Mutations in a nanobody designed against a Methanothrix DsrH family protein

The target was a DsrH family protein from Methanothrix, or possibly one domain of it: MGPVVFLVDSPPYSYERAFGALNAAAVCLPIGSAVALYADGVYLALADQRGHLAGLLYAYPEIDVFAHEPSMAERGLLSCDLLDRVEMLDDLEFVERIKSFRAMVVM

The starting nanobody was: QVQLVESGGGLVQAGGSLRLSCAASGFTSDIILMGWYRQAPGKEREFVAAIALRGGNTYYADSVKGRFTISRDNAKNTVYLQMNSLKPEDTAVYYCAVLSLGGVTSLDDLVYWGQGTQVTVSS

Structure prediction before any mutation:
């Protein structure tokens, strides 16, 4: 078994969906896990996602979170307050990072 | 049906040039990048060059920077790799690659590979 990336490619309609993606990544930490934000999923990177989401990220510092920078740019999010833990990746970096995982689950 | 049509390979002497092309059709998902990887005998497949279909950003392996140029035309989903100042170490099978996301559940669906075209650079 190997590391798993959870791809979030749609906006969180509610706190519960964002919490679900991060909680799934936390459950998979023993085998390695990350969260990838693409398309409308990049809204999860905004710092105003407060409360339990921020707490979950602080409780599990081993969860890598990375976002597709062109998706952020297309949505005007590069000037917004973002979560400190989110690594911004260009097109090639993003795809190559995802390829480095053993499995991908689309949330 | 997804289809990649590659052309442009062949035999060339060191210092020469070749131009590869790749046309993609039948994709229903979002294409992020098109480009080339290459594989020499006994080696792993390595990245060569890619171009983003939105924004037009280009990416090159260090070993080809300044010698290879990737471009696209306004024809749908067609990219070109201009290979100048070719060296014997550029000898490989060049695979067109289409990288897309959305709607897929497996890493195996992230990259579509062409059949490959042989490039041979004689010294």
């Amino acid at each position: 078994m190997g590391p798993v990336v959870f791809l979030v490619d749609s906006p969180p309609y509610s706190y519960e969906r964002a919490f679900g993606a991060l909680n799934a990544a936390a459950v998979c930490l023993p085998i390695g896990s990350a969260v990838a934000l693409y398309a409308d999923g990049v809204y999860l990177a905004l710092a105003d996602q407060r409360g339990h989401l921020a707490g979950l990220l602080y409780a599990y510092p081993e969860i890598d979170v990375f976002a597709h920078e062109p998706s952020m740019a297309e949505r005007g999010l590069l000037s917004c307050d973002l979560l400190d833990r989110v690594e911004m990746l260009d097109d090639l970096e993003f795809v190559e990072r995802i390829k480095s995982f053993r499995a991908m689950v689309v949330m | 049906q997804v289809q990649l049509v590659e052309s442009g390979g062949g035999l060339v002497q060191a210092g020469g040039s070749l131009r590869l092309s790749c046309a993609a059709s039948g994709f229903t998902s979002d294409i992020i990048l098109m480009g080339w990887y290459r594989q020499a005998p006994g080696k792993e497949r390595e990245f060569v060059a890619a171009i983003a279909l939105r924004g037009g950003n280009t990416y090159y392996a260090d070993s080809v920077k300044g010698r290879f140029t990737i471009s696209r035309d306004n024809a749908k989903n067609t990219v070109y790799l201009q290979m100048n100042s070719l060296k014997p170490e550029d000898t490989a099978v060049y695979y067109c690659a289409v990288l897309s996301l959305g709607g897929v559940t497996s890493l195996d669906d992230l990259v579509y590979w062409g059949q490959g075209t042989q490039v041979t650079v004689s010294s």

Binding was judged throughout from predicted structures, and nothing was measured. Residues are numbered sequentially along each chain, not by an antibody scheme, and all mutations are in the binder.

The target site combined helical residues Leu92, Phe94, Val95 and Ile98 with strand residues Tyr38, Ala103 and Met104. Charged target residues Glu74, Asp90, Asp91, Glu96, Lys99 and Arg102 accompanied this largely hydrophobic surface. The starting nanobody engaged it with all three binding loops (CDR1 to CDR3) and with framework residues Tyr37 and Phe47.

Round 1 made I32L in CDR1 and V111L in CDR3. Ile32 had touched target Tyr38, Asp91 and Val95, and Val111 target Lys99. Predicted binding was essentially unchanged, so the starting design remained the running best. Leu32 kept only the Tyr38 contact and Leu111 shifted to Val95, suggesting that these conservative swaps rearranged the packing without improving it.

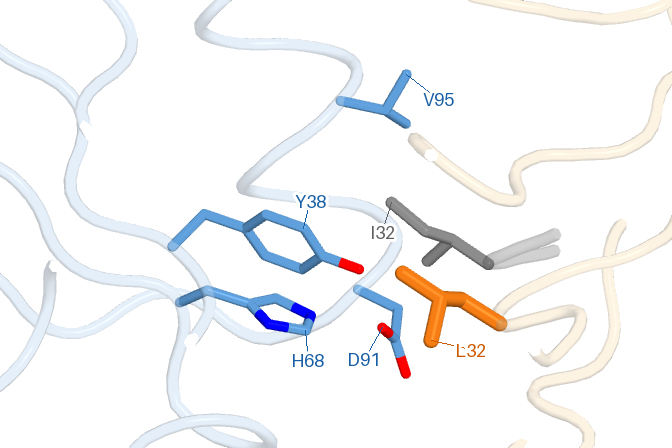
I32L is shown with target Tyr38, His68, Asp91 and Val95, with the old side chain gray, the new one orange and target residues blue. Throughout, dashed lines are the polar contacts of just the one model drawn; the description keeps to bonds found in a majority of the models.

Round 2 combined D30W, L33K, Y59H and L101F. In CDR1, Asp30 had hydrogen-bonded to target Tyr38, and Leu33 had touched target Asp91 and Leu92. Tyr59 in CDR2 had covered target Asp90 through Leu92, and Leu101 in CDR3 target Tyr38, Phe94 and Ile98. The variant was a much poorer predicted binder. It could not be placed reliably on the target, leaving the cause unresolved.

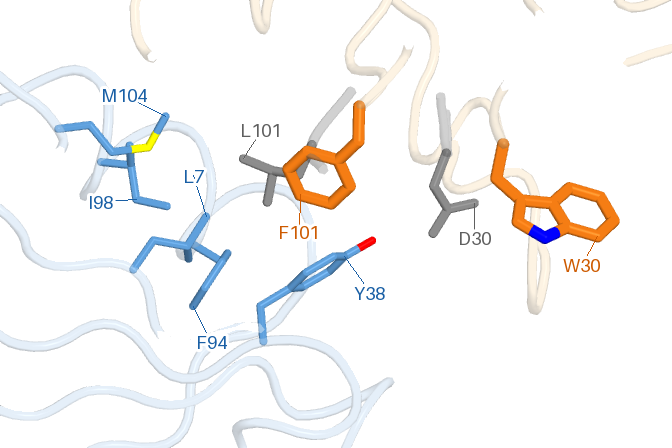
L101F and D30W are overlaid on the earlier pose near target Leu7, Tyr38, Phe94 and Ile98.

Round 3 introduced D30Y, R54Q, Y59F and L107P. Asp30 and Tyr59 had the contacts just described, Arg54 in CDR2 formed a salt bridge with target Glu74, and Leu107 in CDR3 lay against target Ile98, Arg102, Ala103 and Met104. The set was computed to be unfavorable. Tyr30 touched Tyr38 without a hydrogen bond, and Gln54 reduced the salt bridge to a hydrogen bond. Pro107 reached target Lys99 and Phe101 but left Ile98, as did binder Leu101. Weaker polar pairing and disturbed hydrophobic packing may both have contributed.

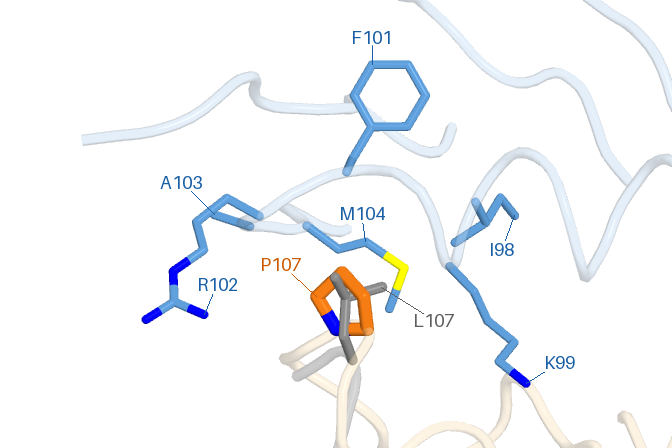
L107P is shown with target Ile98, Lys99 and Phe101 through Met104.

Round 4 paired L33H with L107Q, replacing the leucines beside target Leu92 and Ile98, respectively. This was expected to hurt binding greatly. No dependable pose emerged, possibly because both hydrophobic patches now faced more polar side chains.

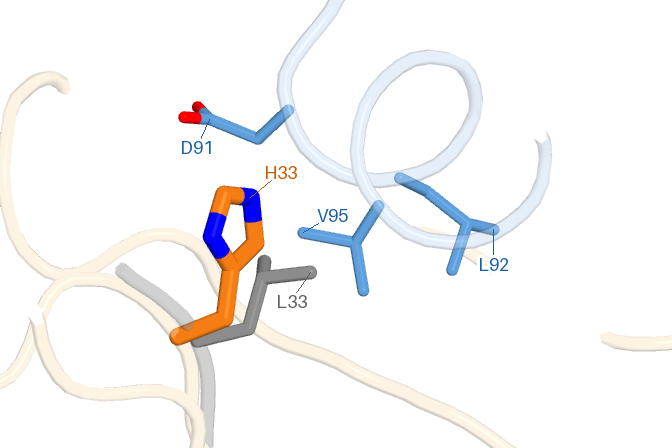
L33H is overlaid on the earlier pose near target Asp91, Leu92 and Val95.

Round 5 tested L33F and L101F, substituting aromatic rings for the leucines at target Leu92 and Phe94. The pair was computed to be strongly unfavorable, and its placement was uncertain. Since both positions stayed hydrophobic, size or shape was the likelier problem.

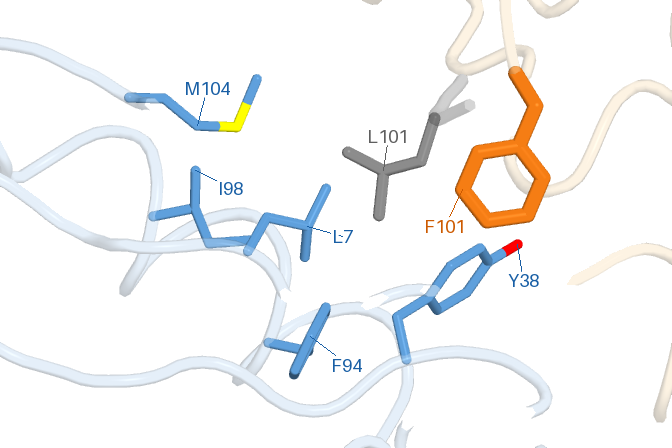
L101F is overlaid on the earlier pose near target Leu7, Tyr38, Phe94 and Ile98.

Round 6 made I32L and L99F. Ile32 had contacted target Tyr38, Asp91 and Val95, while Leu99 in CDR3 had reached only Val95. The result was a better predicted binder and became the running best. Leu32 again kept only Tyr38, but binder Phe99 spanned target Val95 and Lys99, perhaps using the hydrocarbon stretch of the lysine. The neutral result with I32L in round 1 pointed toward L99F, although neither was tested alone.

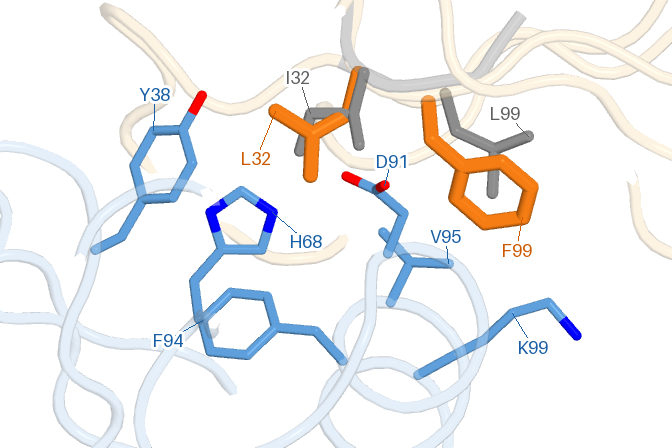
I32L and L99F are shown with target Tyr38, Asp91, Val95 and Lys99.

Round 7 added L33R, R54Y, L101F and L107H to that design. Leu33 had touched target Leu92, Arg54 target Glu74, Leu101 target Tyr38 and Phe94, and Leu107 the patch around target Ile98 and Met104. A far poorer predicted binder resulted, with no trustworthy pose. Charge, bulk or polarity in place of the three leucines could each have been responsible.

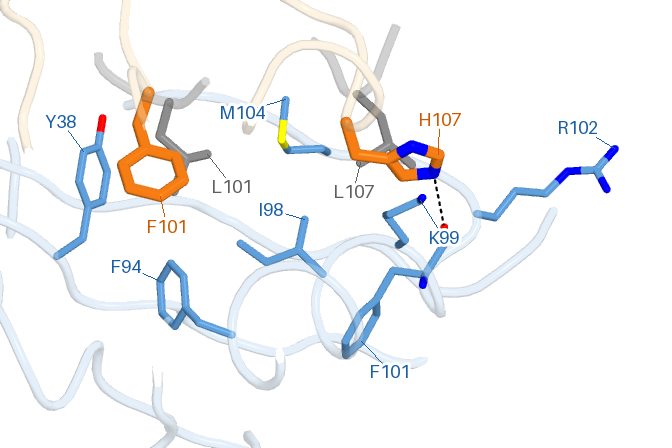
L107H and L101F are shown with target Tyr38, Phe94, Ile98 and Met104.

Round 8 comprised L32F, L33M, R54Y and L107N, at positions facing target Tyr38, Leu92, Glu74 and Ile98, respectively. Together they were expected to hurt binding. Phe32 and Met33 nevertheless broadened their contacts, Tyr54 hydrogen-bonded to Glu74, and Asn107 bonded to the target backbone at Lys99, Phe101 and Arg102. These gains apparently did not repay the loss of the salt bridge and of Leu107's packing, since polar groups must shed water to form such bonds.

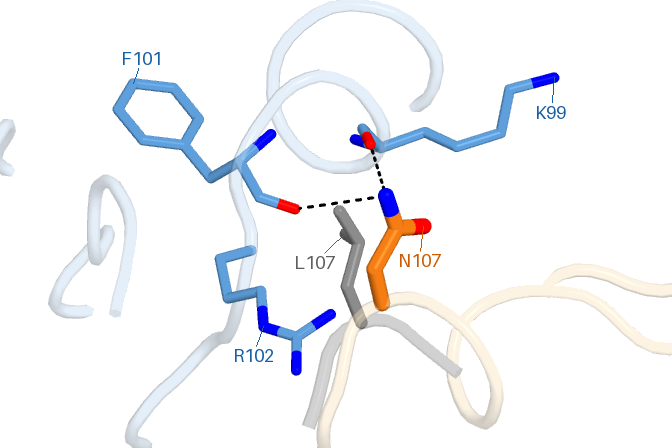
L107N is shown with target Lys99, Phe101 and Arg102, with the old binder overlaid on the new pose.

Round 9 joined L33D, beside target Leu92, with V104I in CDR3, where valine had touched target Met104. The change was computed to be highly unfavorable and yielded no reliable complex. Placing a carboxylate against a leucine and near target Asp91 was a plausible cause.

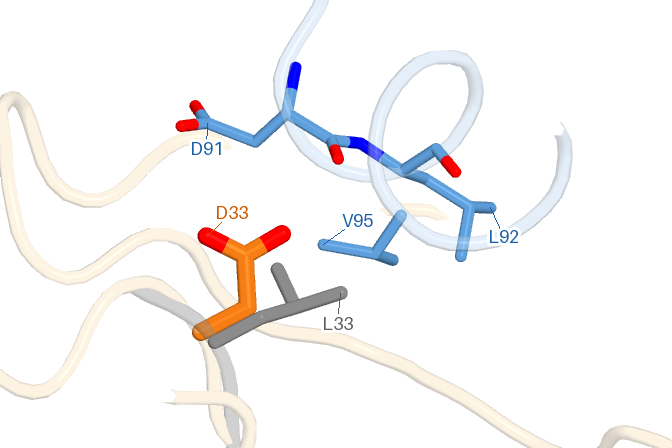
L33D is overlaid on the earlier pose near target Asp91, Leu92 and Val95.

Round 10 introduced L33V, A52S, Y59K and L101M. Leu33 had touched target Leu92, Ala52 in CDR2 target Asp91, Tyr59 target Asp90 through Leu92, and Leu101 target Tyr38 and Phe94. The combination was computed to be favorable, and all four were carried forward. Val33 added target Asp91 and Val95, Ser52 met Leu92, and Met101 extended to target Leu7 and Ile98. Lys59 only grazed target Glu96, however, while binder Phe47 left Leu92 and binder Tyr37 moved its hydrogen bond from Glu96 to target Lys99. The fit of a compact valine and a flexible methionine may have outweighed the losses.

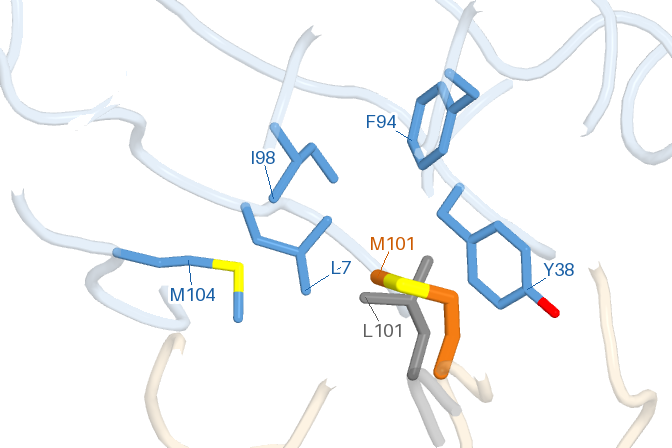
L101M is shown with target Leu7, Tyr38, Phe94, Ile98 and Met104.

Round 11 made S29F in CDR1 and L53I in CDR2. Ser29 had no persistent contact, and Leu53 only brushed target Asp91. The pair was computed to be neutral and was not kept. Neither new side chain engaged the target steadily, consistent with peripheral positions.

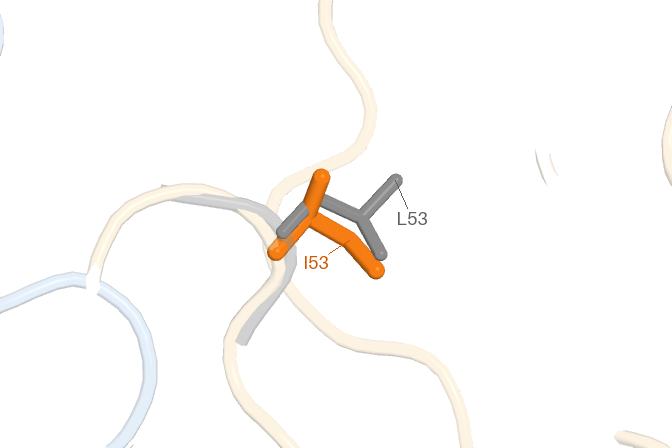
L53I is shown, with no target residue near enough to draw.

Round 12 combined V33A with the reversions K59Y, F99L and M101L. Val33 had touched target Asp91, Leu92 and Val95, Lys59 had grazed target Glu96, Phe99 had spanned target Val95 and Lys99, and Met101 had reached target Leu7, Tyr38, Phe94 and Ile98. This was a much poorer predicted binder. Ala33 made no lasting contact, Leu99 lost target Lys99, and Leu101 lost target Leu7. The reduced packing probably outweighed Tyr59's hydrogen bond to target Asp90.

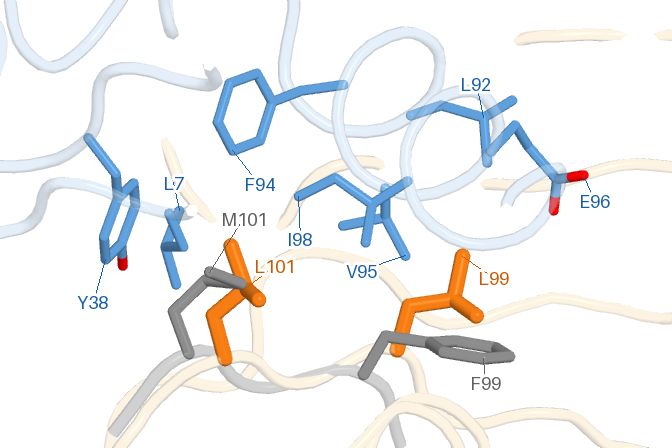
M101L and F99L are shown with target Leu7, Tyr38, Phe94, Val95 and Ile98.

Round 13 tested S52L and L110N. Ser52 had rested on target Leu92, and Leu110 in CDR3 had lightly touched target Ile98 and Lys99. The mutations were expected to hurt binding severely. With no credible pose to inspect, crowding at position 52 and lost hydrophobicity at 110 remained conjectures.

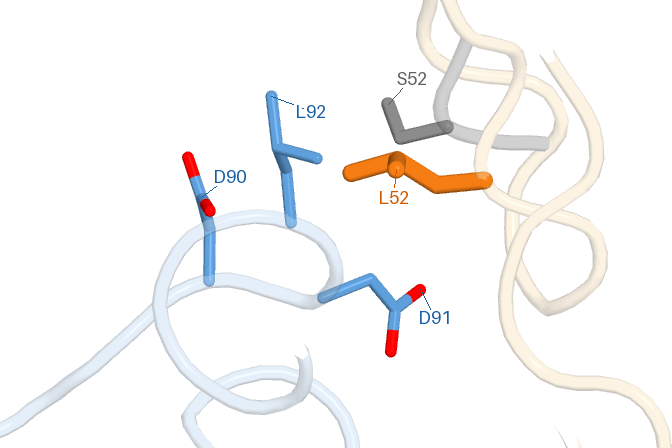
S52L is shown with target Asp90, Asp91 and Leu92.

Round 14 made D30G and L107F. Asp30 now sat near the like-charged target Glu74, and Leu107 still contacted target Ile98, Arg102, Ala103 and Met104. The variant was a poorer predicted binder. Gly30 skimmed target Tyr38, while Phe107 kept the leucine's partners and added target Phe101, so the contacts did not explain the decline.

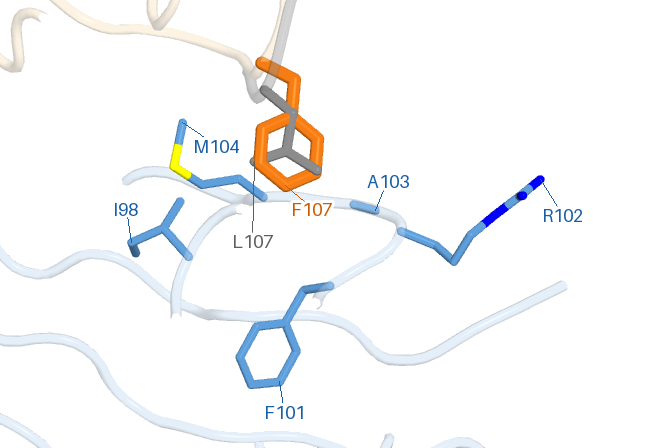
L107F is shown with target Ile98 and Phe101 through Met104.

Round 15 brought together V33F, R54L and T58F. Val33 had lain against target Asp91, Leu92 and Val95, and Thr58 in CDR2 had just reached Leu92. Arg54 had touched target Pro70 and formed salt bridges with target Glu74 and Asp91. The set was computed to be very unfavorable, and the binder's position was unresolved. Excess bulk at 33 and removal of the positive charge at 54 were both reasonable explanations.

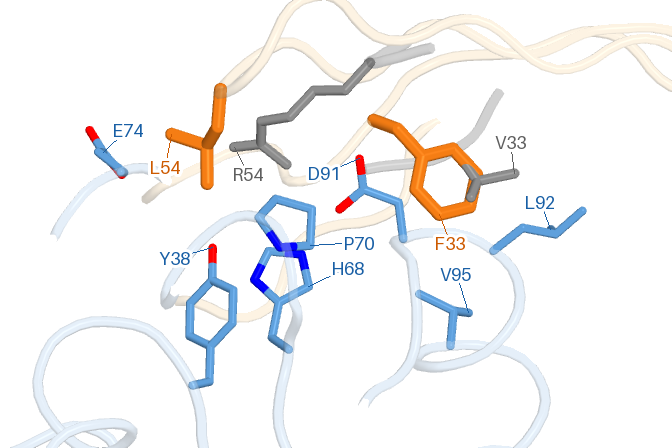
V33F and R54L are shown with target Pro70, Glu74, Asp91, Leu92 and Val95.

Round 16 made L32I, R54K and L110I. Leu32 had by now contacted target Tyr38, His68, Asp91 and Val95, Arg54 had bridged target Glu74 and Asp91, and Leu110 had brushed target Ile98 and Lys99. These changes were expected to hurt binding. Ile110 settled against Ile98, but Ile32 retained only Val95 and Lys54 only Glu74. Lysine's single amino group may have been less able to serve two acids than arginine's broad guanidinium.

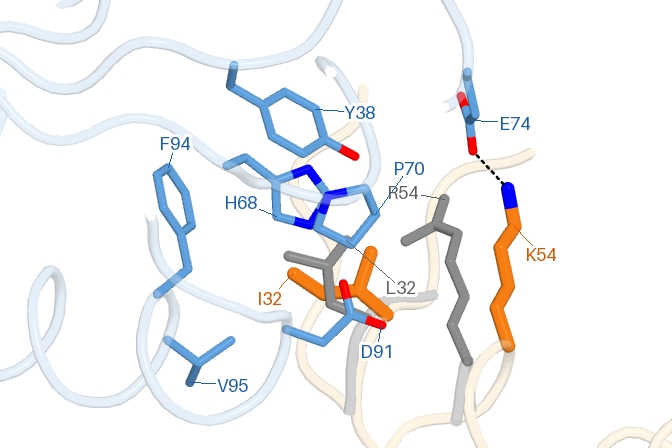
L32I and R54K are shown with target Tyr38, His68, Pro70, Glu74, Asp91 and Val95.

Round 17 introduced G55D, K59Y and V104I. Gly55 in CDR2 had no stable contact, Lys59 had grazed target Glu96, and Val104 had touched target Met104. The set was expected to help binding and became the running best. Tyr59 hydrogen-bonded to target Asp90 and lay against target Leu92, while binder Tyr37 and Phe47 regained Glu96 and Leu92. Ile104 kept Met104. The recovered contacts plausibly outweighed Asp55's approach to the like-charged target Asp91 and reduced packing by binder Leu32, although no mutation was isolated.

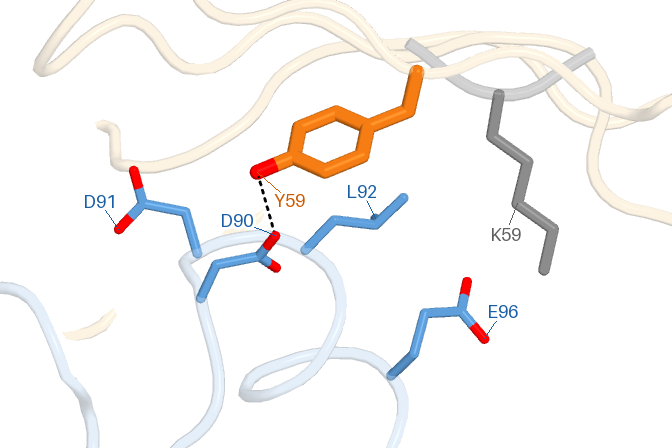
K59Y is shown with target Asp90, Asp91, Leu92 and Glu96.

The round 17 design was the best overall, a far better predicted binder than the start, with a confidently modelled interface. It carried I32L, L33V, A52S, G55D, L99F, L101M and V104I: QVQLVESGGGLVQAGGSLRLSCAASGFTSDILVMGWYRQAPGKEREFVAAISLRDGNTYYADSVKGRFTISRDNAKNTVYLQMNSLKPEDTAVYYCAVFSMGGITSLDDLVYWGQGTQVTVSS

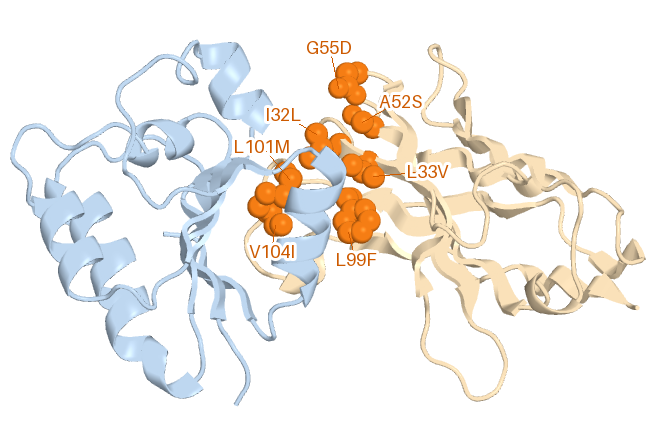
The final complex is shown with the target pale blue, the binder pale orange and side chains that differ from the start as orange spheres.

Overall, the predictions favored a hydrophobic CDR3 over the target's nonpolar surface. Binder Phe99 covered target Val95 and Lys99, flexible Met101 reached target Leu7, Tyr38, Phe94 and Ile98, and aliphatic residues at 104, 107 and 110 covered target Met104 and Ile98. They also favored a modest aliphatic residue at binder position 33 and a small one at 52, both near target Asp91 and Leu92. The target's acids were best met by binder Arg54 (at Glu74 or Asp91), Tyr59 (at Asp90) and Tyr37 (at Glu96), with binder Phe47 supporting the Leu92 contact.

The predictions argued against charged or aromatic residues or alanine at binder position 33, phenylalanine at 101, and replacing Arg54 or Leu107. Because every round changed several residues, these preferences were inferred from combinations, and added contacts alone did not guarantee a better predicted binder.